The starting design is a 72-residue minibinder against an HK97 gp10 family phage protein. Its second strand pairs with a target strand, while its three helices lie against a largely hydrophobic helical surface. Every structure and outcome here comes from prediction, and none has been measured.

Target: MTTYRFASLDDWVTKVDSVMDAVVSEATSDALASVEIVPGITRGGSRVKGTIPRDLGALAASLQSSLYGSTSLVQDGQASYALVAGRMQAGDVASFSWGGPAAPYASYVHYGANGVRGTYWIDEMANEWPAFVNGAAAKAKAALR

Starting design: RVEYHISERDDQSRPVFVLHTVREGLDEGGLFDAAAERYLELRADGTDESFEARRARLRAALEAFFEEEARQ

Modelled complex:
């Protein structure tokens, strides 16, 4: 009878925890990319519900990403979500906000104003979160082989 | 699971997405099943535990580990 010994149950738990961290990191990155980097969106009226308007580059660039429970990770800029996502572990809390001095109009774009419908990109991300997690999980399952 | 809110103040009226991640979604996408099957394919020599007992122990170990982290 041929049997194999896995190094230990603790080693397996550590691997599963690492895989969970990878799922959280990738799902977070994919979710933020879906609103920050939208392929095929053009300027000049390509206002799509669930996305940040691309002809308002200052709004996309106003992103501030932070990781709670980490003593120091607060990052500004459109690429800041990748830095935070790369540091996340399962169980972490992250915060992503738009606006500030460079884009004080951010809430008007999200909720709508002056007869223009809001884009609600945050609400759309939240609604799609399970899909982002499932996509990342599928990749993580492949890596377990 | 995801929680979000929007912080609105005169000086901080910004749309905010707050993402609370948890390990309760381990079964989403079949991750536990895949990880458990991989472990059991690499069975230790001489174990006399049944397949089902080993699978149950794997789940309990993960749940205990995650529960301990949540208490921090």
């Amino acid at each position: 009878m041929t049997t194999y010994r896995f190094a230990s149950l603790d080693d397996w738990v550590t691997k599963v925890d690492s895989v969970m961290d990878a799922v959280v990191s990738e799902a977070t990155s994919d979710a933020l990319a879906s609103v920050e980097i939208v392929p095929g969106i053009t300027r000049g009226g390509s206002r799509v519900k669930g996305t940040i308007p691309r002809d308002l580059g200052a709004l996309a660039a106003s992103l501030q990403s932070s990781l709670y429970g980490s003593t120091s990770l607060v990052q500004d800029g459109q690429a800041s979500y990748a830095l935070v996502a790369g540091r996340m572990q399962a169980g972490d809390v992250a915060s992503f906000s738009w606006g500030g001095p460079a884009a004080p109009y951010a809430s008007y774009v999200h909720y709508g104003a002056n007869g223009v419908r809001g884009t609600y990109w945050i609400d759309e991300m939240a609604n799609e979160w399970p899909a982002f997690v499932n996509g990342a999980a599928a990749k993580a399952k492949a890596a377990l082989r | 699971r995801v929680e979000y809110h929007i912080s609105e103040r005169d000086d901080q009226s910004r749309p905010v997405f707050v993402l609370h991640t948890v390990r309760e979604g381990l079964d989403e996408g079949g991750l536990f099943d895949a990880a458990a099957e991989r472990y059991l394919e690499l069975r230790a020599d001489g174990t006399d535990e049944s397949f089902e007992a080993r699978r149950a122990r794997l789940r309990a170990a993960l749940e205990a580990f995650f529960e301990e982290e949540a208490r921090q």

Residues are the binder's unless identified as the target's. Each trial modifies, and is compared with, the best design so far.

## Trial 1

Loop residue Glu8 grazes target Tyr111, and Ala36 in helix 2 grazes target Trp12. Does E8A+A36N matter?

It is predicted to be harmful, leaving no reliable binding pose. Such faint contacts do not explain why.

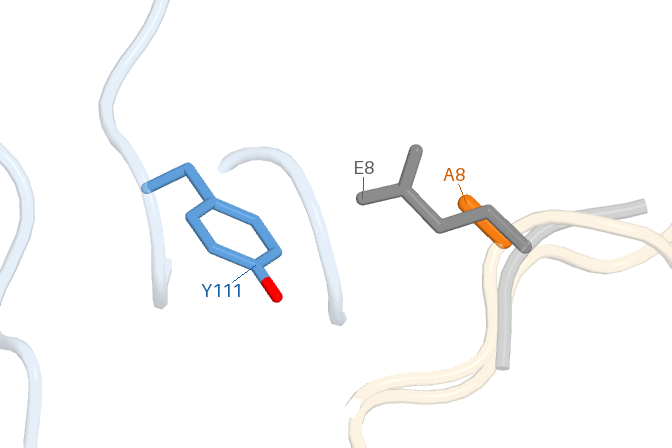
E8A near target Tyr111, with the old side chain gray, the new orange and target residues blue. Only one of the repeated predictions is pictured each time, with dashes for its possible hydrogen bonds; the text follows the consensus of the predictions, so the two can differ.

## Trial 2

Glu69 in helix 3 sits near target Asp17, another negative charge, while loop residue Gln12 has no stable contact. What does Q12R+E69K do?

The pair is predicted to be helpful and is kept. Lys69 forms a salt bridge with target Asp17, and Arg12's backbone hydrogen-bonds to target Ser107. Turning repulsion into attraction probably contributes.

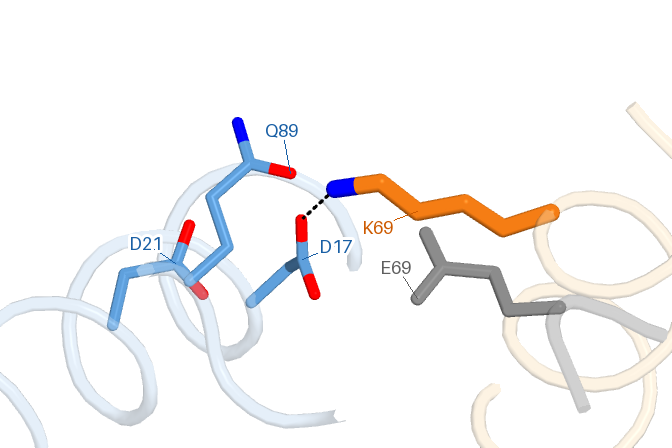
E69K with target Asp17, Asp21 and Gln89.

## Trial 3

What follows from Y4H+G25L+T47S, given that Tyr4 in strand 1 touches target Ala126, while Gly25 in helix 1 and loop residue Thr47 lack lasting contacts?

Predicted to be helpful, all three carry forward. His4 and Ser47 hold no contact, but Leu25 reaches target Val24 and Val133, plausibly burying more hydrophobic surface.

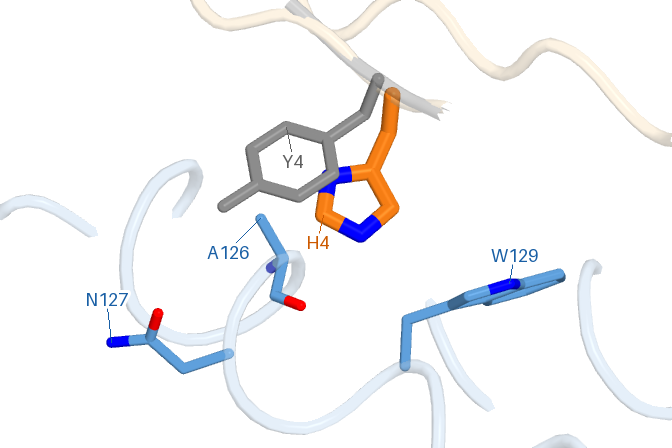
Y4H with target Ala126, Asn127 and Trp129.

## Trial 4

Val16 in strand 2 touches target Ser97, loop residue Thr21 hydrogen-bonds to the target backbone around Gly91, and Glu28 in helix 1 meets target Val133. How does V16D+T21F+E28S fare?

It is predicted to be very harmful, and no dependable pose emerges. Phenylalanine cannot supply threonine's side-chain hydrogen bonds, one possible cause.

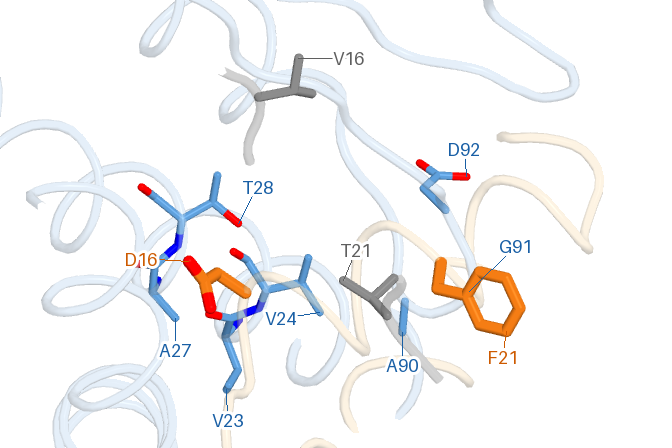
T21F and V16D overlaid on the earlier pose, with target Val24, Gly91 and Asp92.

## Trial 5

Leu25 contacts two target valines, Lys69 pairs with target Asp17, and loop residue Asp11 has no regular partner. What about D11V+L25W+K69L?

The set is predicted to be very harmful, with no convincing pose. Crowding by tryptophan or loss of the salt bridge could be responsible.

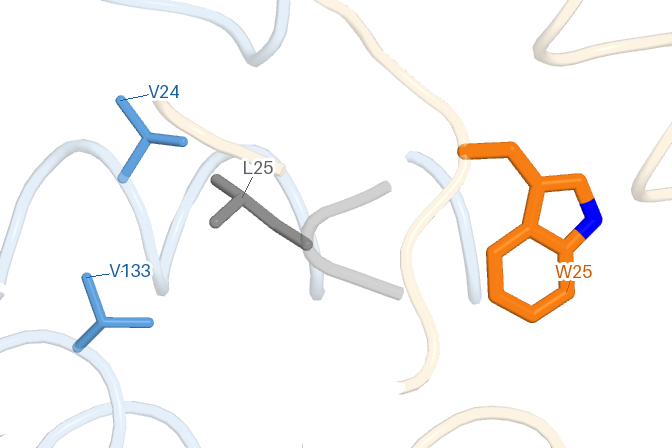
L25W overlaid on the earlier pose, with target Val24 and Val133.

## Trial 6

Loop residue Arg14 hydrogen-bonds to the backbone of target Ser62, Ser97 and Gly99. With Glu8 unengaged and Leu25 against its valines, how does E8F+R14K+L25A compare?

It is predicted to be harmful. Phe8 reaches target Tyr111, but Lys14 loses those backbone bonds and Ala25 trades the valines for target Met20. Charge alone may not replace arginine's several hydrogen-bond donors.

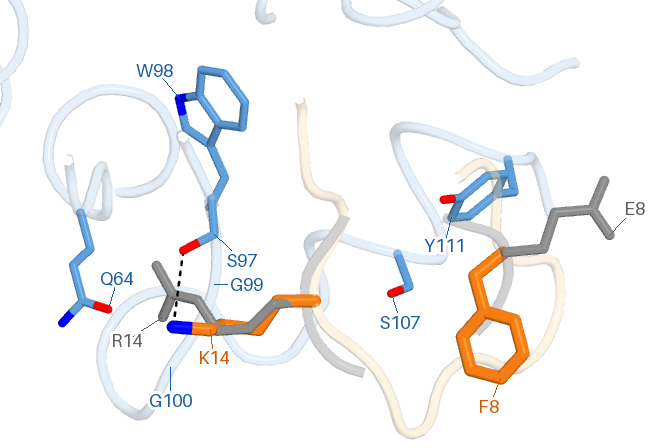
R14K and E8F with target Ser97, Trp98, Gly99 and Tyr111.

## Trial 7

His4 lacks a stable contact, His20 in strand 2 touches target Val93, and Leu62 in helix 3 nestles against target Trp12, Val13 and Val16. What does H4Y+H20Y+L62F bring?

These aromatics are predicted to be very harmful together. Tyr4 meets target Ile122 and Ala126, and Tyr20 keeps its neighbor. Phe62 shifts from target Trp12 toward Asp17 and Met20, possibly disturbing the helical packing.

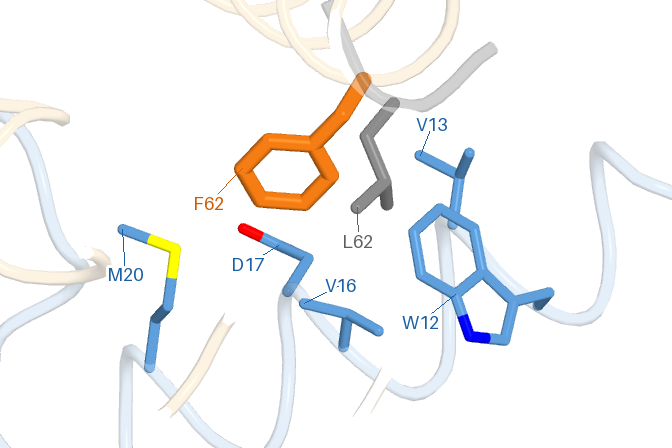
L62F with target Trp12, Val13, Val16, Asp17 and Met20.

## Trial 8

Gly29 in helix 1 hydrogen-bonds through its backbone to target Lys141, and loop residue Gly46 has no steady partner. Does G29Q+G46E change anything?

Yes, it is predicted to be helpful, and both substitutions stay. Gln29 keeps the bond and adds packing against target Val133 and Ala137, perhaps filling vacant space. Glu46 remains unengaged.

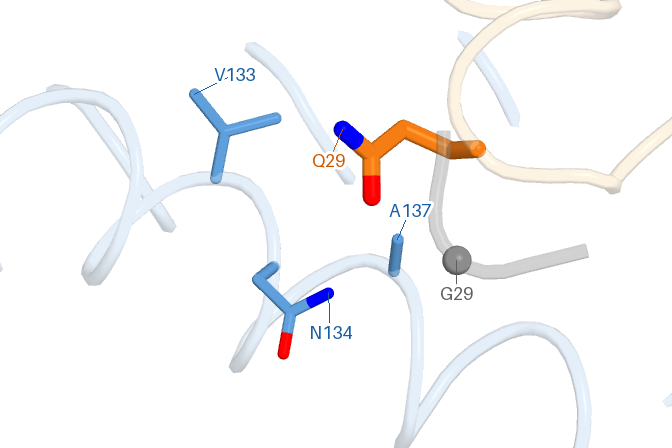
G29Q with target Val133, Asn134 and Ala137.

## Trial 9

Loop residue Pro15 rests on target Ala106, Ser107 and His110, Phe32 in helix 2 on target Trp12, and Phe65 in helix 3 on target Val13 and Asp17. Where does P15F+F32L+F65L lead?

The combination is predicted to be very harmful. Phe15 shifts toward target Tyr111 and Ile122, Leu32 loses target Trp12, and Leu65 retains only target Val13. The leucines may underfill the space the rings occupied.

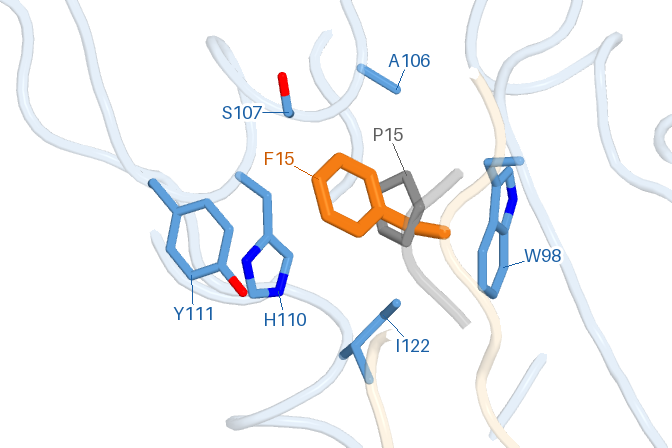
P15F with target Trp98, Ser107, His110, Tyr111 and Ile122.

## Trial 10

Arg12's backbone bonds to target Ser107. In helix 3, Leu58 touches target Trp12, and Phe66 target Asp17 and Met20. What comes of R12S+L58M+F66Y?

This set is predicted to be helpful and is retained. Ser12 loses the bond, but Met58 additionally reaches target Leu9, and Tyr66 hydrogen-bonds to target Asp17. Tyrosine seems suited to a site that is partly greasy and partly charged.

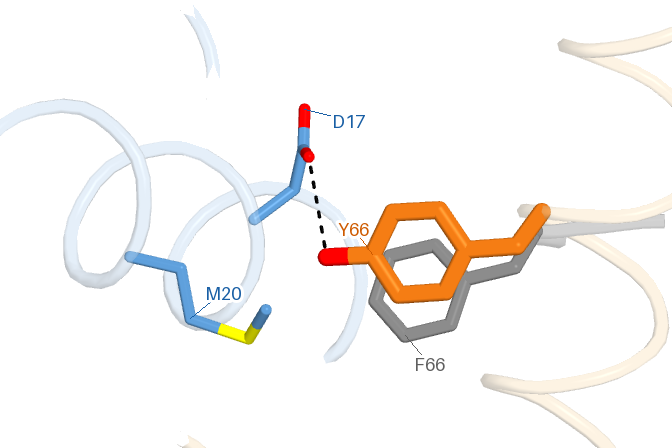
F66Y with target Asp17 and Met20.

## Trial 11

Leu26 in helix 1 leans on target Met20, and Phe65 covers target Val13 and Asp17. How does the more polar L26Y+F65N do?

It is predicted to be harmful. Tyr26 keeps its neighbor, but Asn65 touches only target Val13, and Tyr66 loses its hydrogen bond. The Phe65 ring may help seat helix 3.

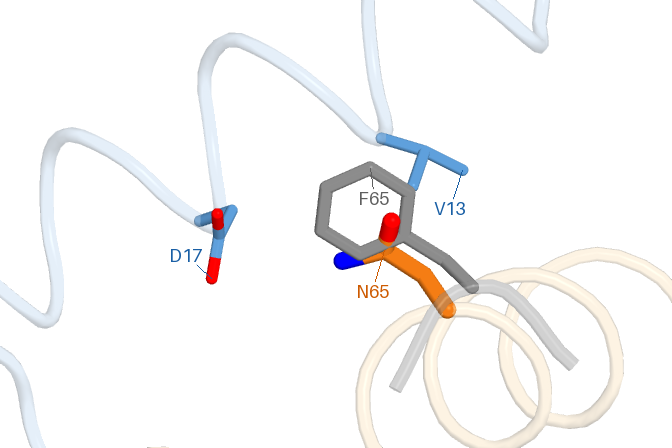
F65N with target Val13 and Asp17.

## Trial 12

Tyr39 in helix 2 contacts target Phe6, Ser8, Leu9 and Trp12, hydrogen-bonding to that leucine's backbone, while Val16 touches target Ser97. What happens with V16I+Y39K?

The pair is predicted to be very harmful. Ile16 adds target Ser95, but Lys39 keeps only the two aromatic neighbors, and Thr21 loses some hydrogen bonds. Lysine probably fills the tyrosine site poorly.

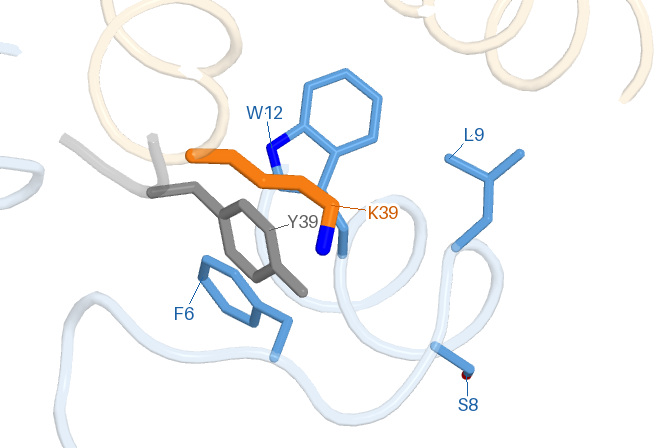
Y39K with target Phe6, Ser8, Leu9 and Trp12.

## Trial 13

Arg14 and Val16 both contact target Ser97, and Leu62 meets target Val13 and Val16. What is the effect of R14D+V16W+L62F?

Together they are predicted to be very harmful, yielding no trustworthy pose. Losing arginine's hydrogen bonds and adding bulk are both plausible causes.

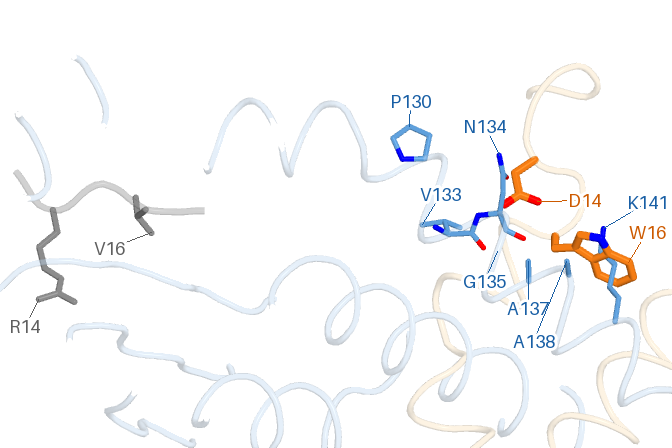
R14D and V16W overlaid on the earlier pose, with target Val133, Asn134, Ala137 and Lys141.

## Trial 14

Arg14 and Thr21 both bond to the target backbone, while Arg38 in helix 2 lies against target Phe6 and Leu144. How about R14F+T21N+R38E?

The result is predicted to be very harmful. Glu38 gains a salt bridge with target Arg5, but Phe14 moves to target His110, Tyr111 and Ile122, and Asn21 disengages. Both ends of the paired strand probably loosen.

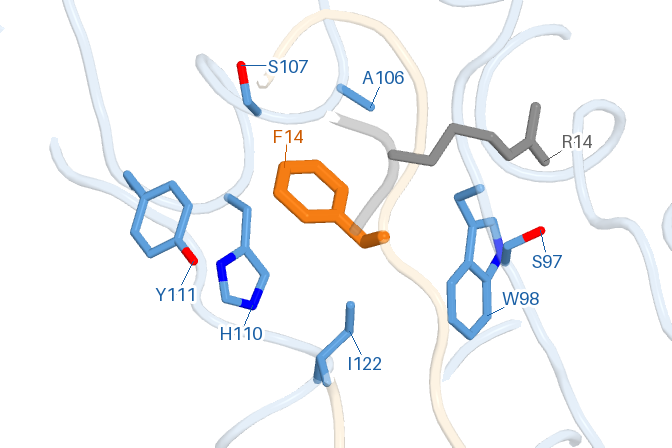
R14F with target Trp98, His110, Tyr111 and Ile122.

## Trial 15

Arg14 bonds around target Ser97, Leu19 in strand 2 contacts target Thr28 and Trp129, and Arg23 in helix 1 touches target Met20 and Ala90. What does R14Q+L19I+R23I yield?

It is predicted to be harmful. Ile19 adds target Phe96, apparently too little to offset Gln14's missing hydrogen bonds and Ile23's lost contacts.

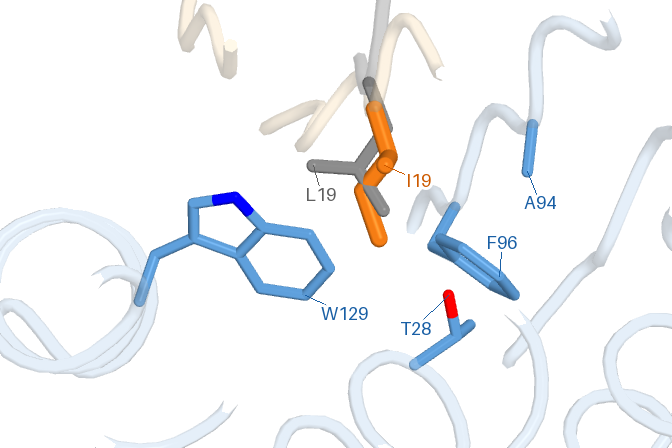
L19I with target Thr28, Ala94, Phe96 and Trp129.

## Trial 16

Thr21 and Tyr39 each offer a hydroxyl to the target backbone, and Val16 rests on target Ser97. Does V16D+T21D+Y39F make a difference?

It does: the set is predicted to be harmful. Asp16 and Phe39 preserve their packing, and Asp21 keeps a backbone bond to target Asp92. The hydroxyl bonds are gone, which may explain the decline.

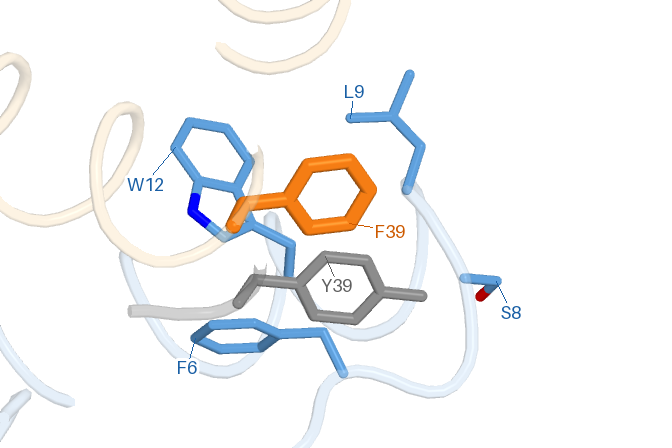
Y39F with target Phe6, Ser8, Leu9 and Trp12.

## Trial 17

Glu8 brushes target Tyr111, and Leu31 in helix 2 lies against target Lys141. What should we expect from E8I+L31S?

The pair is predicted to be very harmful, and no reliable pose remains. Small, polar serine may remove packing that positions the helix.

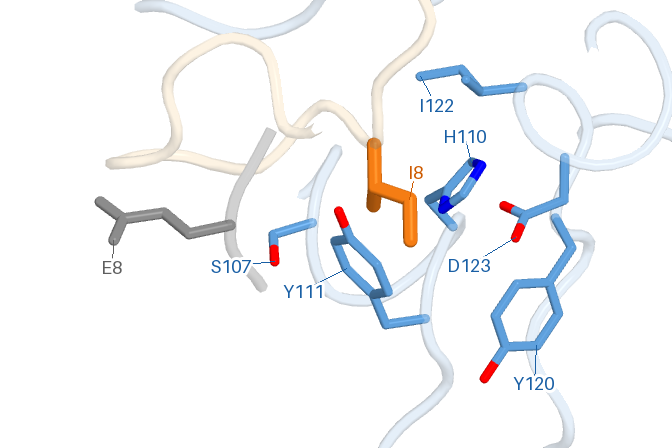
E8I overlaid on the earlier pose, with target His110, Tyr111 and Ile122.

## What the target favors

The best design overall comes from trial 10 and is predicted to bind far better than the start. It carries Y4H+Q12S+G25L+G29Q+G46E+T47S+L58M+F66Y+E69K.

Final design: RVEHHISERDDSSRPVFVLHTVRELLDEQGLFDAAAERYLELRADESDESFEARRARMRAALEAFYEEKARQ

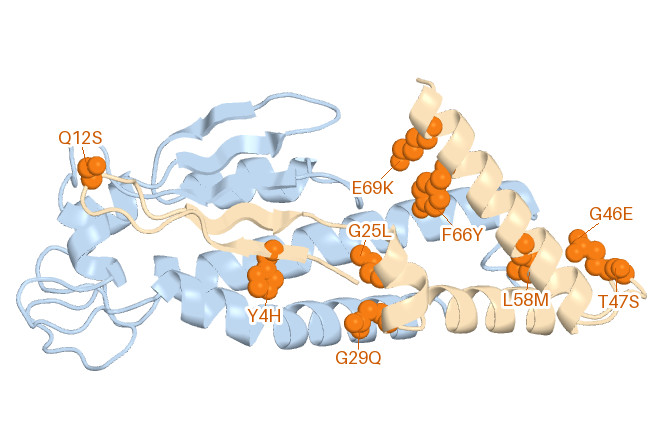
The final complex, with the target pale blue, the binder pale orange and side chains changed from the start as orange spheres.

Because substitutions always come in groups, preferences at single positions are inferences. The predictions favor a strand paired with target Ala94 through Trp98, with hydrophobic Phe17 and Leu19 along it. Arg14 and compact Pro15 secure one end, and Thr21's hydroxyl secures the other.

On the helices, they favor leucine at 25, 31 and 62, aromatic rings at 32 and 65, and side chains that both pack and hydrogen-bond: Gln29, Tyr39 and Tyr66. A positive charge at 69 complements target Asp17. They disfavor a negative charge beside that aspartate, bulky rings at 21, 25 or 62, shrinking the hydrophobic side chains, and giving up hydrogen bonds to the target backbone.